# Tuning a minibinder for an ArsR/SmtB transcription factor

The starting design is a helical minibinder of 69 residues, set against an ArsR/SmtB family metalloregulator from Alphaproteobacteria.

Target: MKQTVFFQVLSDETRLRAISLMADEGELCVCELVHALGLSQPKISRHMASMREAGVLVQRRHAQWMFYRIDPALPDWQARAIQAAIDGTRDEAIIRRDKACLKAMKNRPERCSAA

Starting design: FKHLEELAEELGFDSAEDAKIALYNYYYLHHGGGYEGAAAVIEEYFADPKNMQAFRDYWREESAKDANQ

The two are predicted to dock like this:
């Protein structure tokens, strides 16, 4: 059943933490997720690829960076499930720590495009 | 970058482009450079075989740890 693939995305601590950060920020690159989550680059890269393959994330290239975001074209029920997962974990100490780490990060990738 | 296709196959990236992005992210994470750094600076860094080998070693070691978690 395809729905279980989607719910498996949400059943992992690392992916929930990444989703929470991307929802808060709009989009993030692997280096920002590595910094905020404190996990290895290959681990983060594999989680991003897994979520993209499951249809949860889309990506865009800018200069030397790849930015990931939650797919805005997700079926409504998936978008609501993601929001519920974010809401249900918002007060977790690790989620708060992740957001603080990202906020303190210096020299983050330029996401500025021609404006 | 030279040998990106070989690097991608060696380390299990889906494409040479994915391997290139991983090299850029590695450089940033391990050298504290600003994101305004030119691609040429990063390419020159990995033209040194010692630096490219350090990346391969890092990727293999961390991937092995992640597979066991």
């Amino acid at each position: 059943m395809k729905q279980t693939v989607f719910f498996q995305v949400l059943s992992d601590e690392t992916r929930l933490r990444a989703i929470s950060l991307m929802a808060d920020e709009g989009e993030l690159c692997v280096c920002e997720l590595v910094h905020a989550l404190g996990l290895s680059q290959p681990k983060i890269s594999r989680h991003m690829a897994s979520m993209r393959e499951a249809g949860v994330l889309v990506q865009r290239r800018h200069a030397q960076w790849m930015f990931y975001r939650i797919d805005p074209a997700l079926p409504d029920w998936q978008a609501r499930a993601i929001q519920a997962a974010i809401d249900g974990t918002r007060d977790e100490a690790i989620i708060r720590r992740d957001k603080a780490c990202l906020k303190a990060m210096k020299n983050r990738p330029e996401r500025c495009s021609a404006a | 970058f030279k040998h990106l296709e070989e690097l991608a196959e060696e380390l299990g990236f889906d494409s040479a482009e994915d391997a290139k992005i991983a090299l850029y992210n590695y450089y940033y994470l391990h050298h504290g450079g600003g994101y305004e750094g030119a691609a040429a600076v990063i390419e020159e860094y990995f033209a040194d075989p010692k630096n490219m080998q350090a990346f391969r070693d890092y990727w293999r070691e961390e991937s092995a740890k992640d597979a066991n978690q």

Binder helix 2 lays I21, N25, Y28 and L29 across a surface that includes target C31, V34, W65 and M66. On helix 4, binder Y58 and W59 rest against target Q41 and P42, while binder D14 and E17 form salt bridges with target R52 and R61, respectively.

All structures and outcomes here are computed, with nothing measured in a laboratory. Each mutant is made from, and compared with, the parent sequence, meaning the best binder so far.

## D14E+D18W+Y35A

Problem: Is D14E+D18W+Y35A predicted to outperform the starting design at binding?

Solution: Yes, it outperforms and becomes the parent sequence. Binder D18 has no stable contact, whereas W18 lies against target Q59 and M66. Binder E14 keeps the salt bridge to target R52 but approaches the like-charged target E53, and A35 loses a backbone hydrogen bond to target Q64. The tryptophan plausibly helps by burying surface, though its share is not isolated.

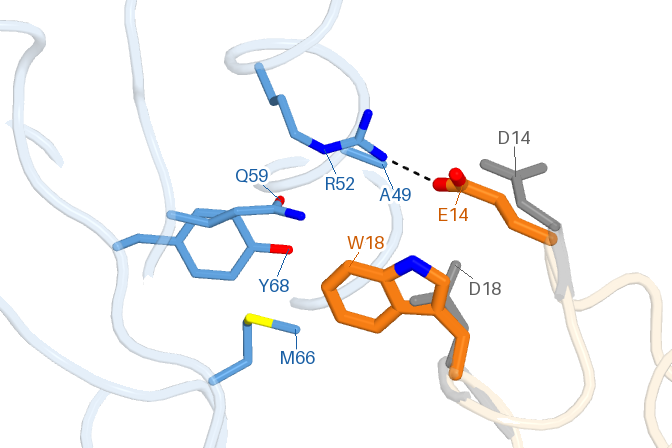
D14E and D18W near target R52, Q59 and M66, with old side chains gray, new ones orange and target residues blue. These views use one predicted model apiece and draw its polar contacts as dashes; the description keeps to bonds found in a majority of the models.

## N25F+E36L+E62D

Problem: Is N25F+E36L+E62D a help, a hindrance or neither for predicted binding?

Solution: A large hindrance, and the mutant cannot be placed reliably. In the parent, binder N25 hydrogen-bonds to the backbone of target C31, binder E36 to those of target Q64 and E110, and binder E62 touches target S40 and P42. Phenylalanine and leucine cannot make side-chain hydrogen bonds, which may contribute.

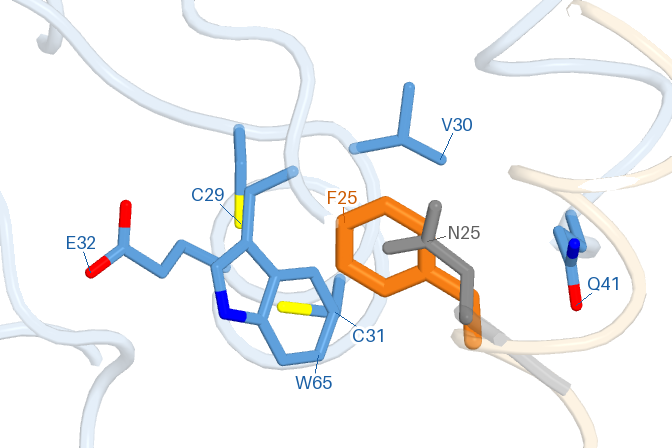
N25F, overlaid on the parent's pose, near target V30, C31, Q41 and W65.

## W59N

Problem: Does W59N show enhanced predicted affinity over the parent sequence?

Solution: No, greatly diminished. Binder W59 covers target Q41 and P42, and with asparagine no convincing complex emerges. Aromatic rings stack well on proline, and a small polar amide probably cannot replace that surface.

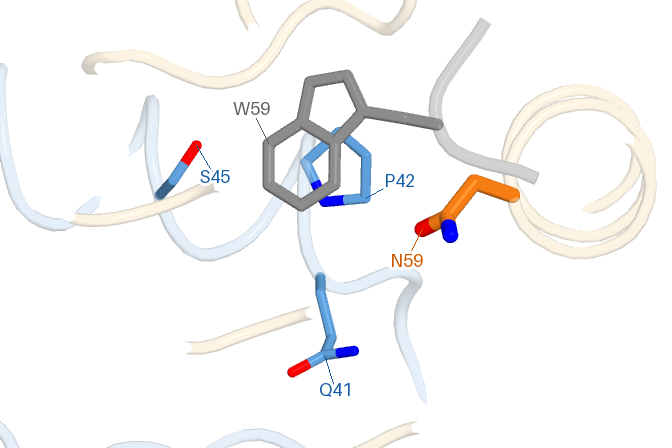
W59N beside target Q41, P42 and S45.

## N25E

Problem: Is N25E expected to outperform the parent sequence at binding?

Solution: Yes, it outperforms and is carried forward. Binder N25 hydrogen-bonds to the backbone of target C31, whereas E25 lies along target V30 and C31 and bonds to target Q41. Glutamate's longer reach may suit this site enough to offset the hydrogen bonds lost from binder Y26 to target Q41 and from binder Y28 to target K106.

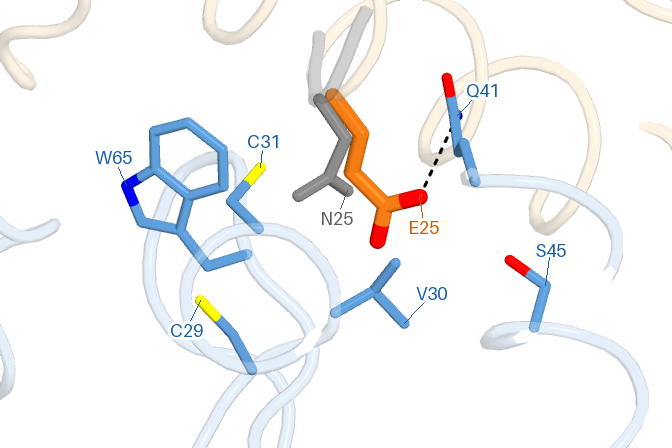
N25E among target V30, C31, Q41 and W65.

## I21A

Problem: What is the verdict on I21A for modelled binding: help, hindrance or neither?

Solution: A hindrance. Binder I21, on helix 2, fits against target R61 and M66, but alanine only grazes the methionine. Binder W18 gains contact with target R52, apparently too little to replace the lost nonpolar packing.

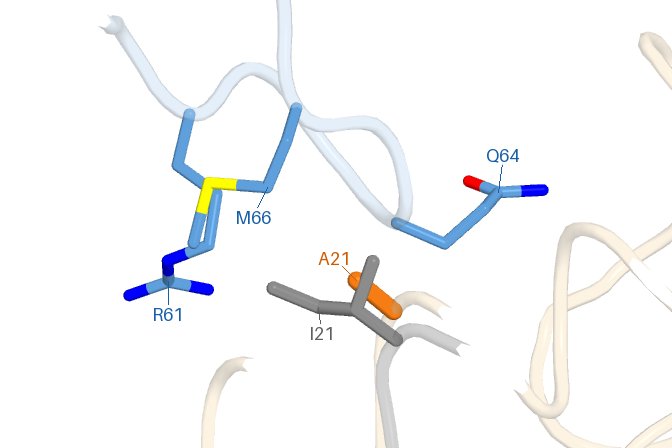
I21A near target R61, Q64 and M66.

## E25M+Y28F+A38S

Problem: Does E25M+Y28F+A38S enhance computed affinity?

Solution: No, it falls sharply, leaving no dependable binding arrangement. Methionine lacks the carboxylate with which binder E25 can bond to target Q41, and phenylalanine lacks the hydroxyl that binder Y28 offers the backbone of target N107. Either loss could matter. Binder A38 only brushes target Q64, but its mutation cannot be ruled out.

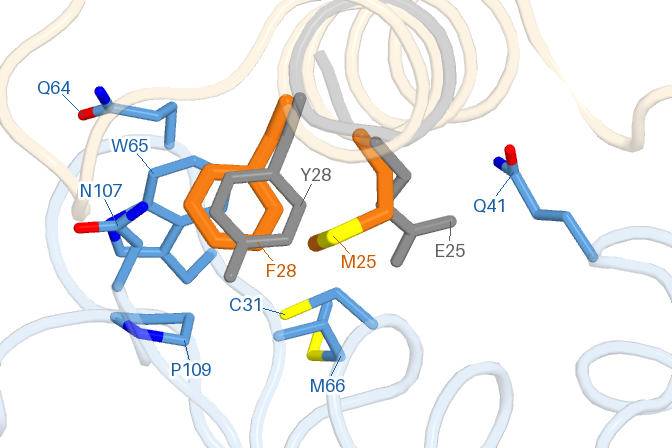
Y28F and E25M near target C31, Q41, W65 and N107.

## W18E+A35P+V41N

Problem: Does W18E+A35P+V41N outperform the parent sequence in predicted binding?

Solution: No, it underperforms by a wide margin. Binder E18 gives up nearly all the tryptophan's contact with target Q59 and M66, and binder E25 loses its bond to target Q41. Proline shifts the contacts of loop position 35 from target E110 to target Q64 and W65, while binder position 41 stays off the interface. Lost tryptophan packing is one plausible cause.

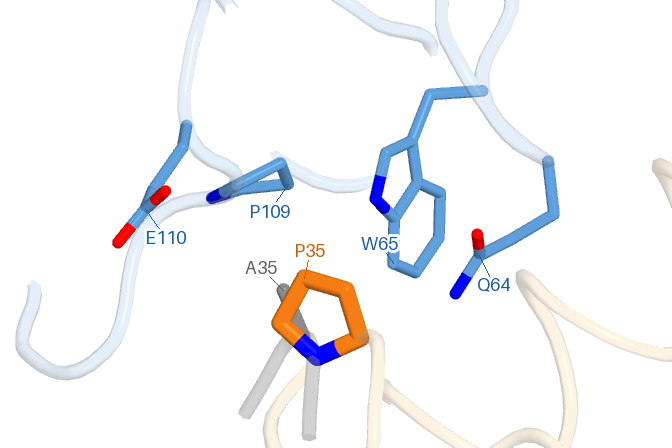
A35P near target Q64, W65, P109 and E110.

## I21K

Problem: Should I21K be expected to help binding, hinder it or do neither?

Solution: Hinder it. Lysine still lies against target R61 and M66 and adds a hydrogen bond to the backbone of target Q64, but it brings positive charge beside the arginine. That repulsion, along with the lost bond from binder E25 to target Q41, may outweigh the gain.

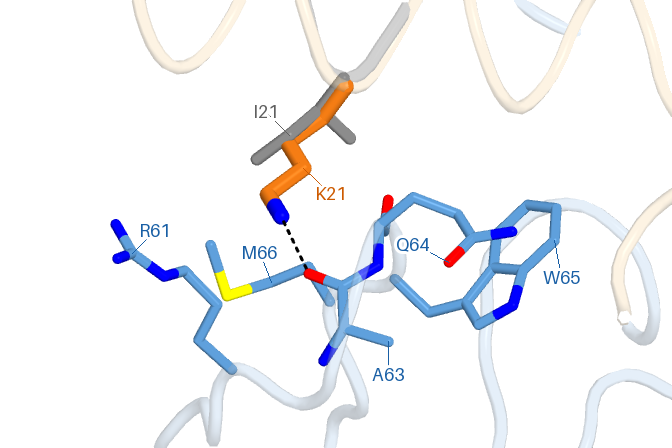
I21K beside target R61, Q64 and M66.

## G34P

Problem: Does G34P show enhanced modelled affinity?

Solution: No, comparable, so the parent stays. Binder G34 hardly reaches target N107, whereas proline rests on target W65 and N107, and binder D66 gains packing against target R46. The added contact brings no clear benefit.

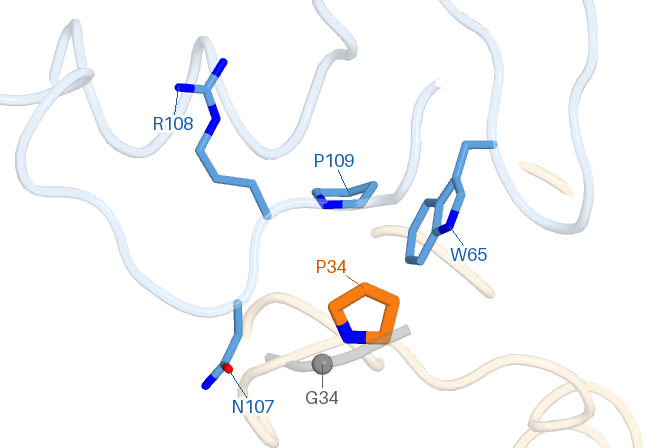
G34P near target W65, N107 and P109.

## E62Y

Problem: Is E62Y predicted to bind better than the parent sequence?

Solution: No, they perform alike, and E62 is retained. Both side chains lean from helix 4 onto target S40 and P42, suggesting that this contact needs no charge. Binder D66 loses its hydrogen bond to the backbone of target K43 without evident cost.

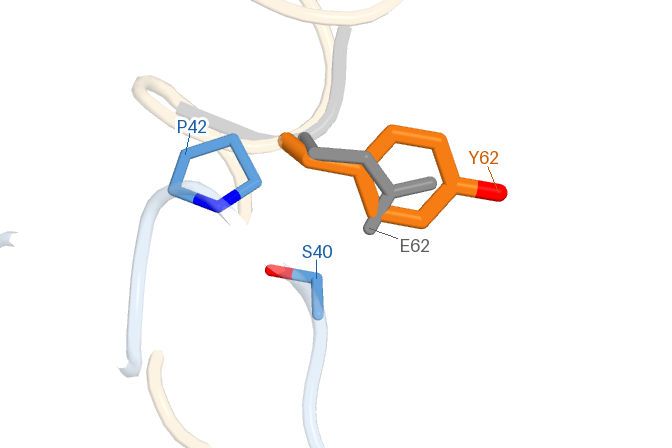
E62Y beside target S40 and P42.

## A22T+Y28V+Q69W

Problem: Is A22T+Y28V+Q69W a help, a hindrance or neither for computed binding?

Solution: A major hindrance. Binder Y28 spans target C31, W65, M105 and P109 and bonds to target N107, but valine reaches only the tryptophan. Binder T22 keeps the backbone bond to target Q41, and binder W69 settles on target R46. Binder E25 and D66 also lose hydrogen bonds. The missing tyrosine ring is a likely cause, though untested alone.

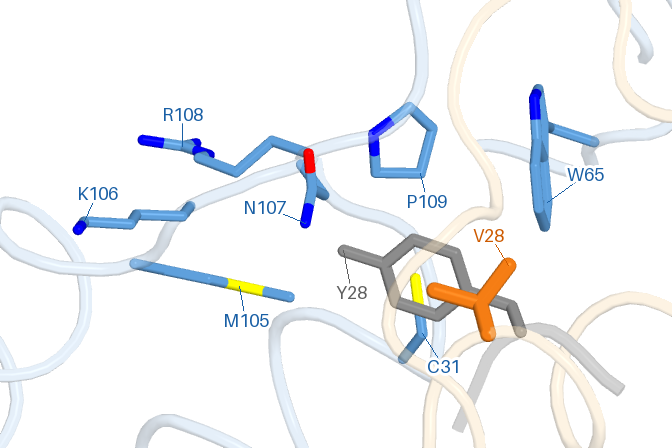
Y28V among target C31, W65, M105, N107 and P109.

## Y26D

Problem: Does Y26D enhance predicted affinity?

Solution: No, it is greatly diminished. Both residues merely skim target Q41, so direct contacts do not explain the drop. Binder Y58, however, loses its packing and hydrogen bond with that glutamine, suggesting that Y26 helps hold helix 4 in position.

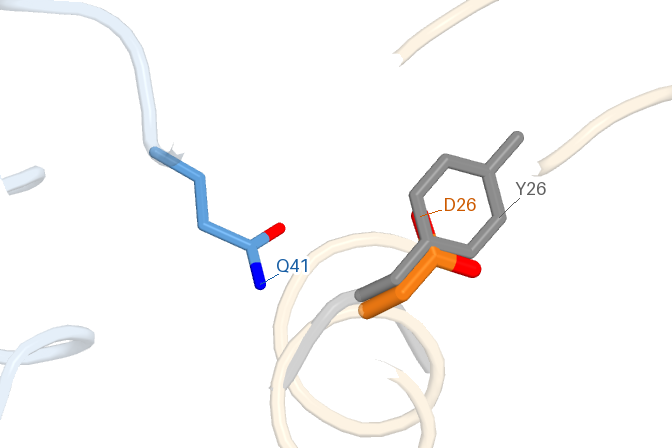
Y26D near target Q41.

## L29A+I42M+D66R

Problem: Does L29A+I42M+D66R outperform the parent sequence in modelled binding?

Solution: No, it underperforms badly. Binder A29 loses the leucine's contacts with target C31, V34 and Q41, and binder E25 lets go of target C31 and Q41. Binder R66 forfeits the salt bridge to target R46 and most contact with target K43, while binder position 42 stays peripheral. Lost packing and charge reversal may both contribute.

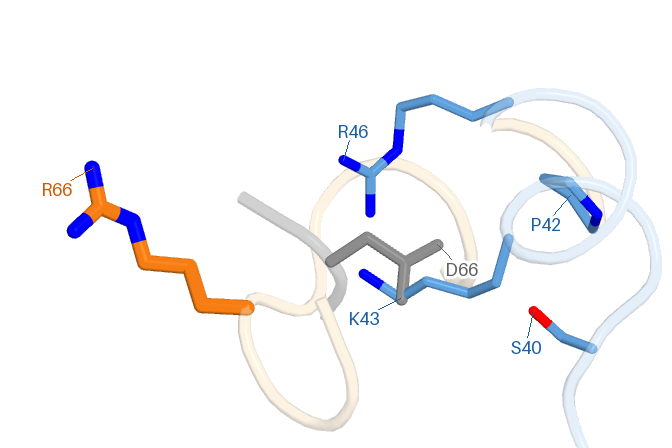
D66R near target K43 and R46.

## D66E

Problem: What is the predicted verdict on D66E for binding: help, hindrance or neither?

Solution: Neither, really, and D66 stays. Glutamate still touches target K43, but loses the hydrogen bond to its backbone and the salt bridge to target R46. These links from the binder's tail appear dispensable.

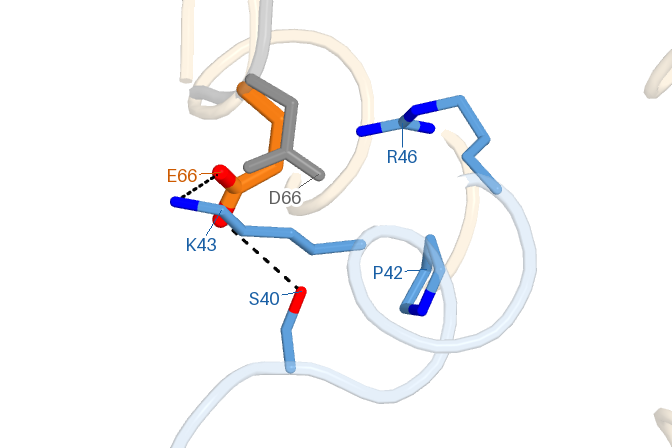
D66E near target K43 and R46.

## Y58F+E62A+S63N

Problem: Does Y58F+E62A+S63N show enhanced computed affinity?

Solution: No, diminished. Binder F58 remains against target Q41 and P42 but cannot bond to the glutamine's backbone. Binder A62 loses touch with target S40, and binder D66 loses its bond to target K43. A new hydrogen bond from binder N63 to target R46 apparently does not compensate.

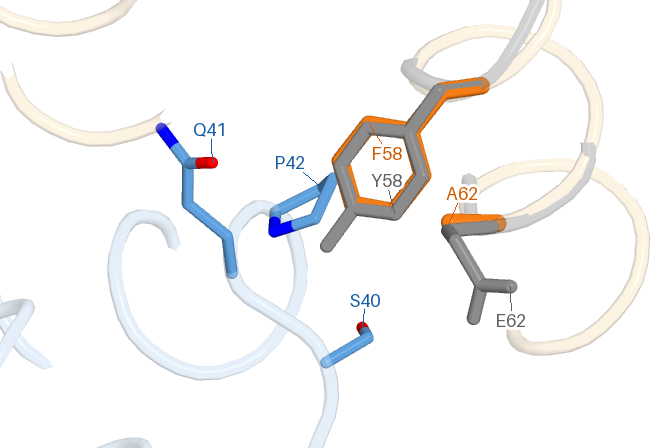
Y58F and E62A beside target S40, Q41 and P42.

## K2N+G33K+A40R

Problem: Is K2N+G33K+A40R predicted to outperform the parent sequence at binding?

Solution: Yes, it outperforms and is kept. Of the old residues, only binder G33 even brushes the target, at N107. Binder N2 and K33, in loops, and R40, on helix 3, make no lasting target contact, so the contacts leave this gain unexplained.

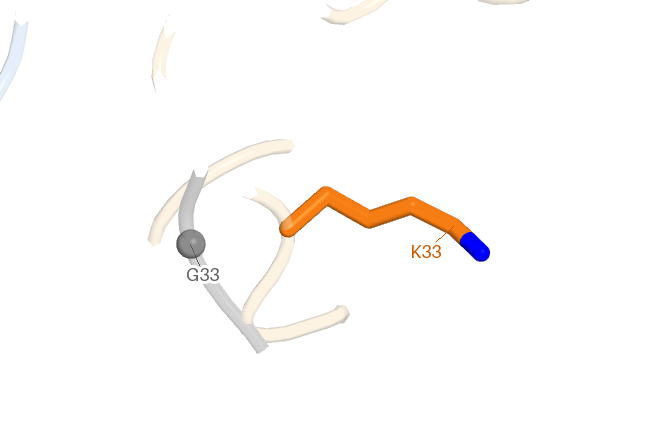
G33K, with no target residue close enough to draw.

## What this target wants

The best design carries D14E+D18W+Y35A, N25E and K2N+G33K+A40R. It is predicted to bind far better than the start, through a confidently modelled interface.

Final design: FNHLEELAEELGFESAEWAKIALYEYYYLHHGKGAEGAARVIEEYFADPKNMQAFRDYWREESAKDANQ

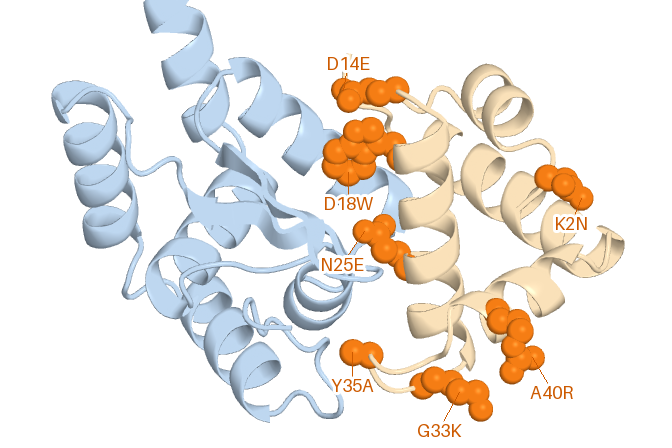
The final complex, with the target pale blue, the binder pale orange and side chains that differ from the start as orange spheres.

Along binder helix 2, the predictions favor substantial nonpolar side chains: isoleucine at 21 against target R61 and M66 and, judging from combined mutations, tryptophan at 18, tyrosine at 28 and leucine at 29. They prefer glutamate to asparagine at 25, where it reaches target Q41. On helix 4 they favor tryptophan at 59 and probably tyrosine at 58 over target Q41 and P42, seemingly supported by binder Y26.

Acidic binder residues 14 and 17 pair with target R52 and R61, although their necessity is untested. Binder positions 34, 62 and 66 tolerate the single mutations tried. The predictions argue against shrinking the main packing residues, placing positive charge beside target R61, or replacing binder Y26 or W59 with a small polar side chain.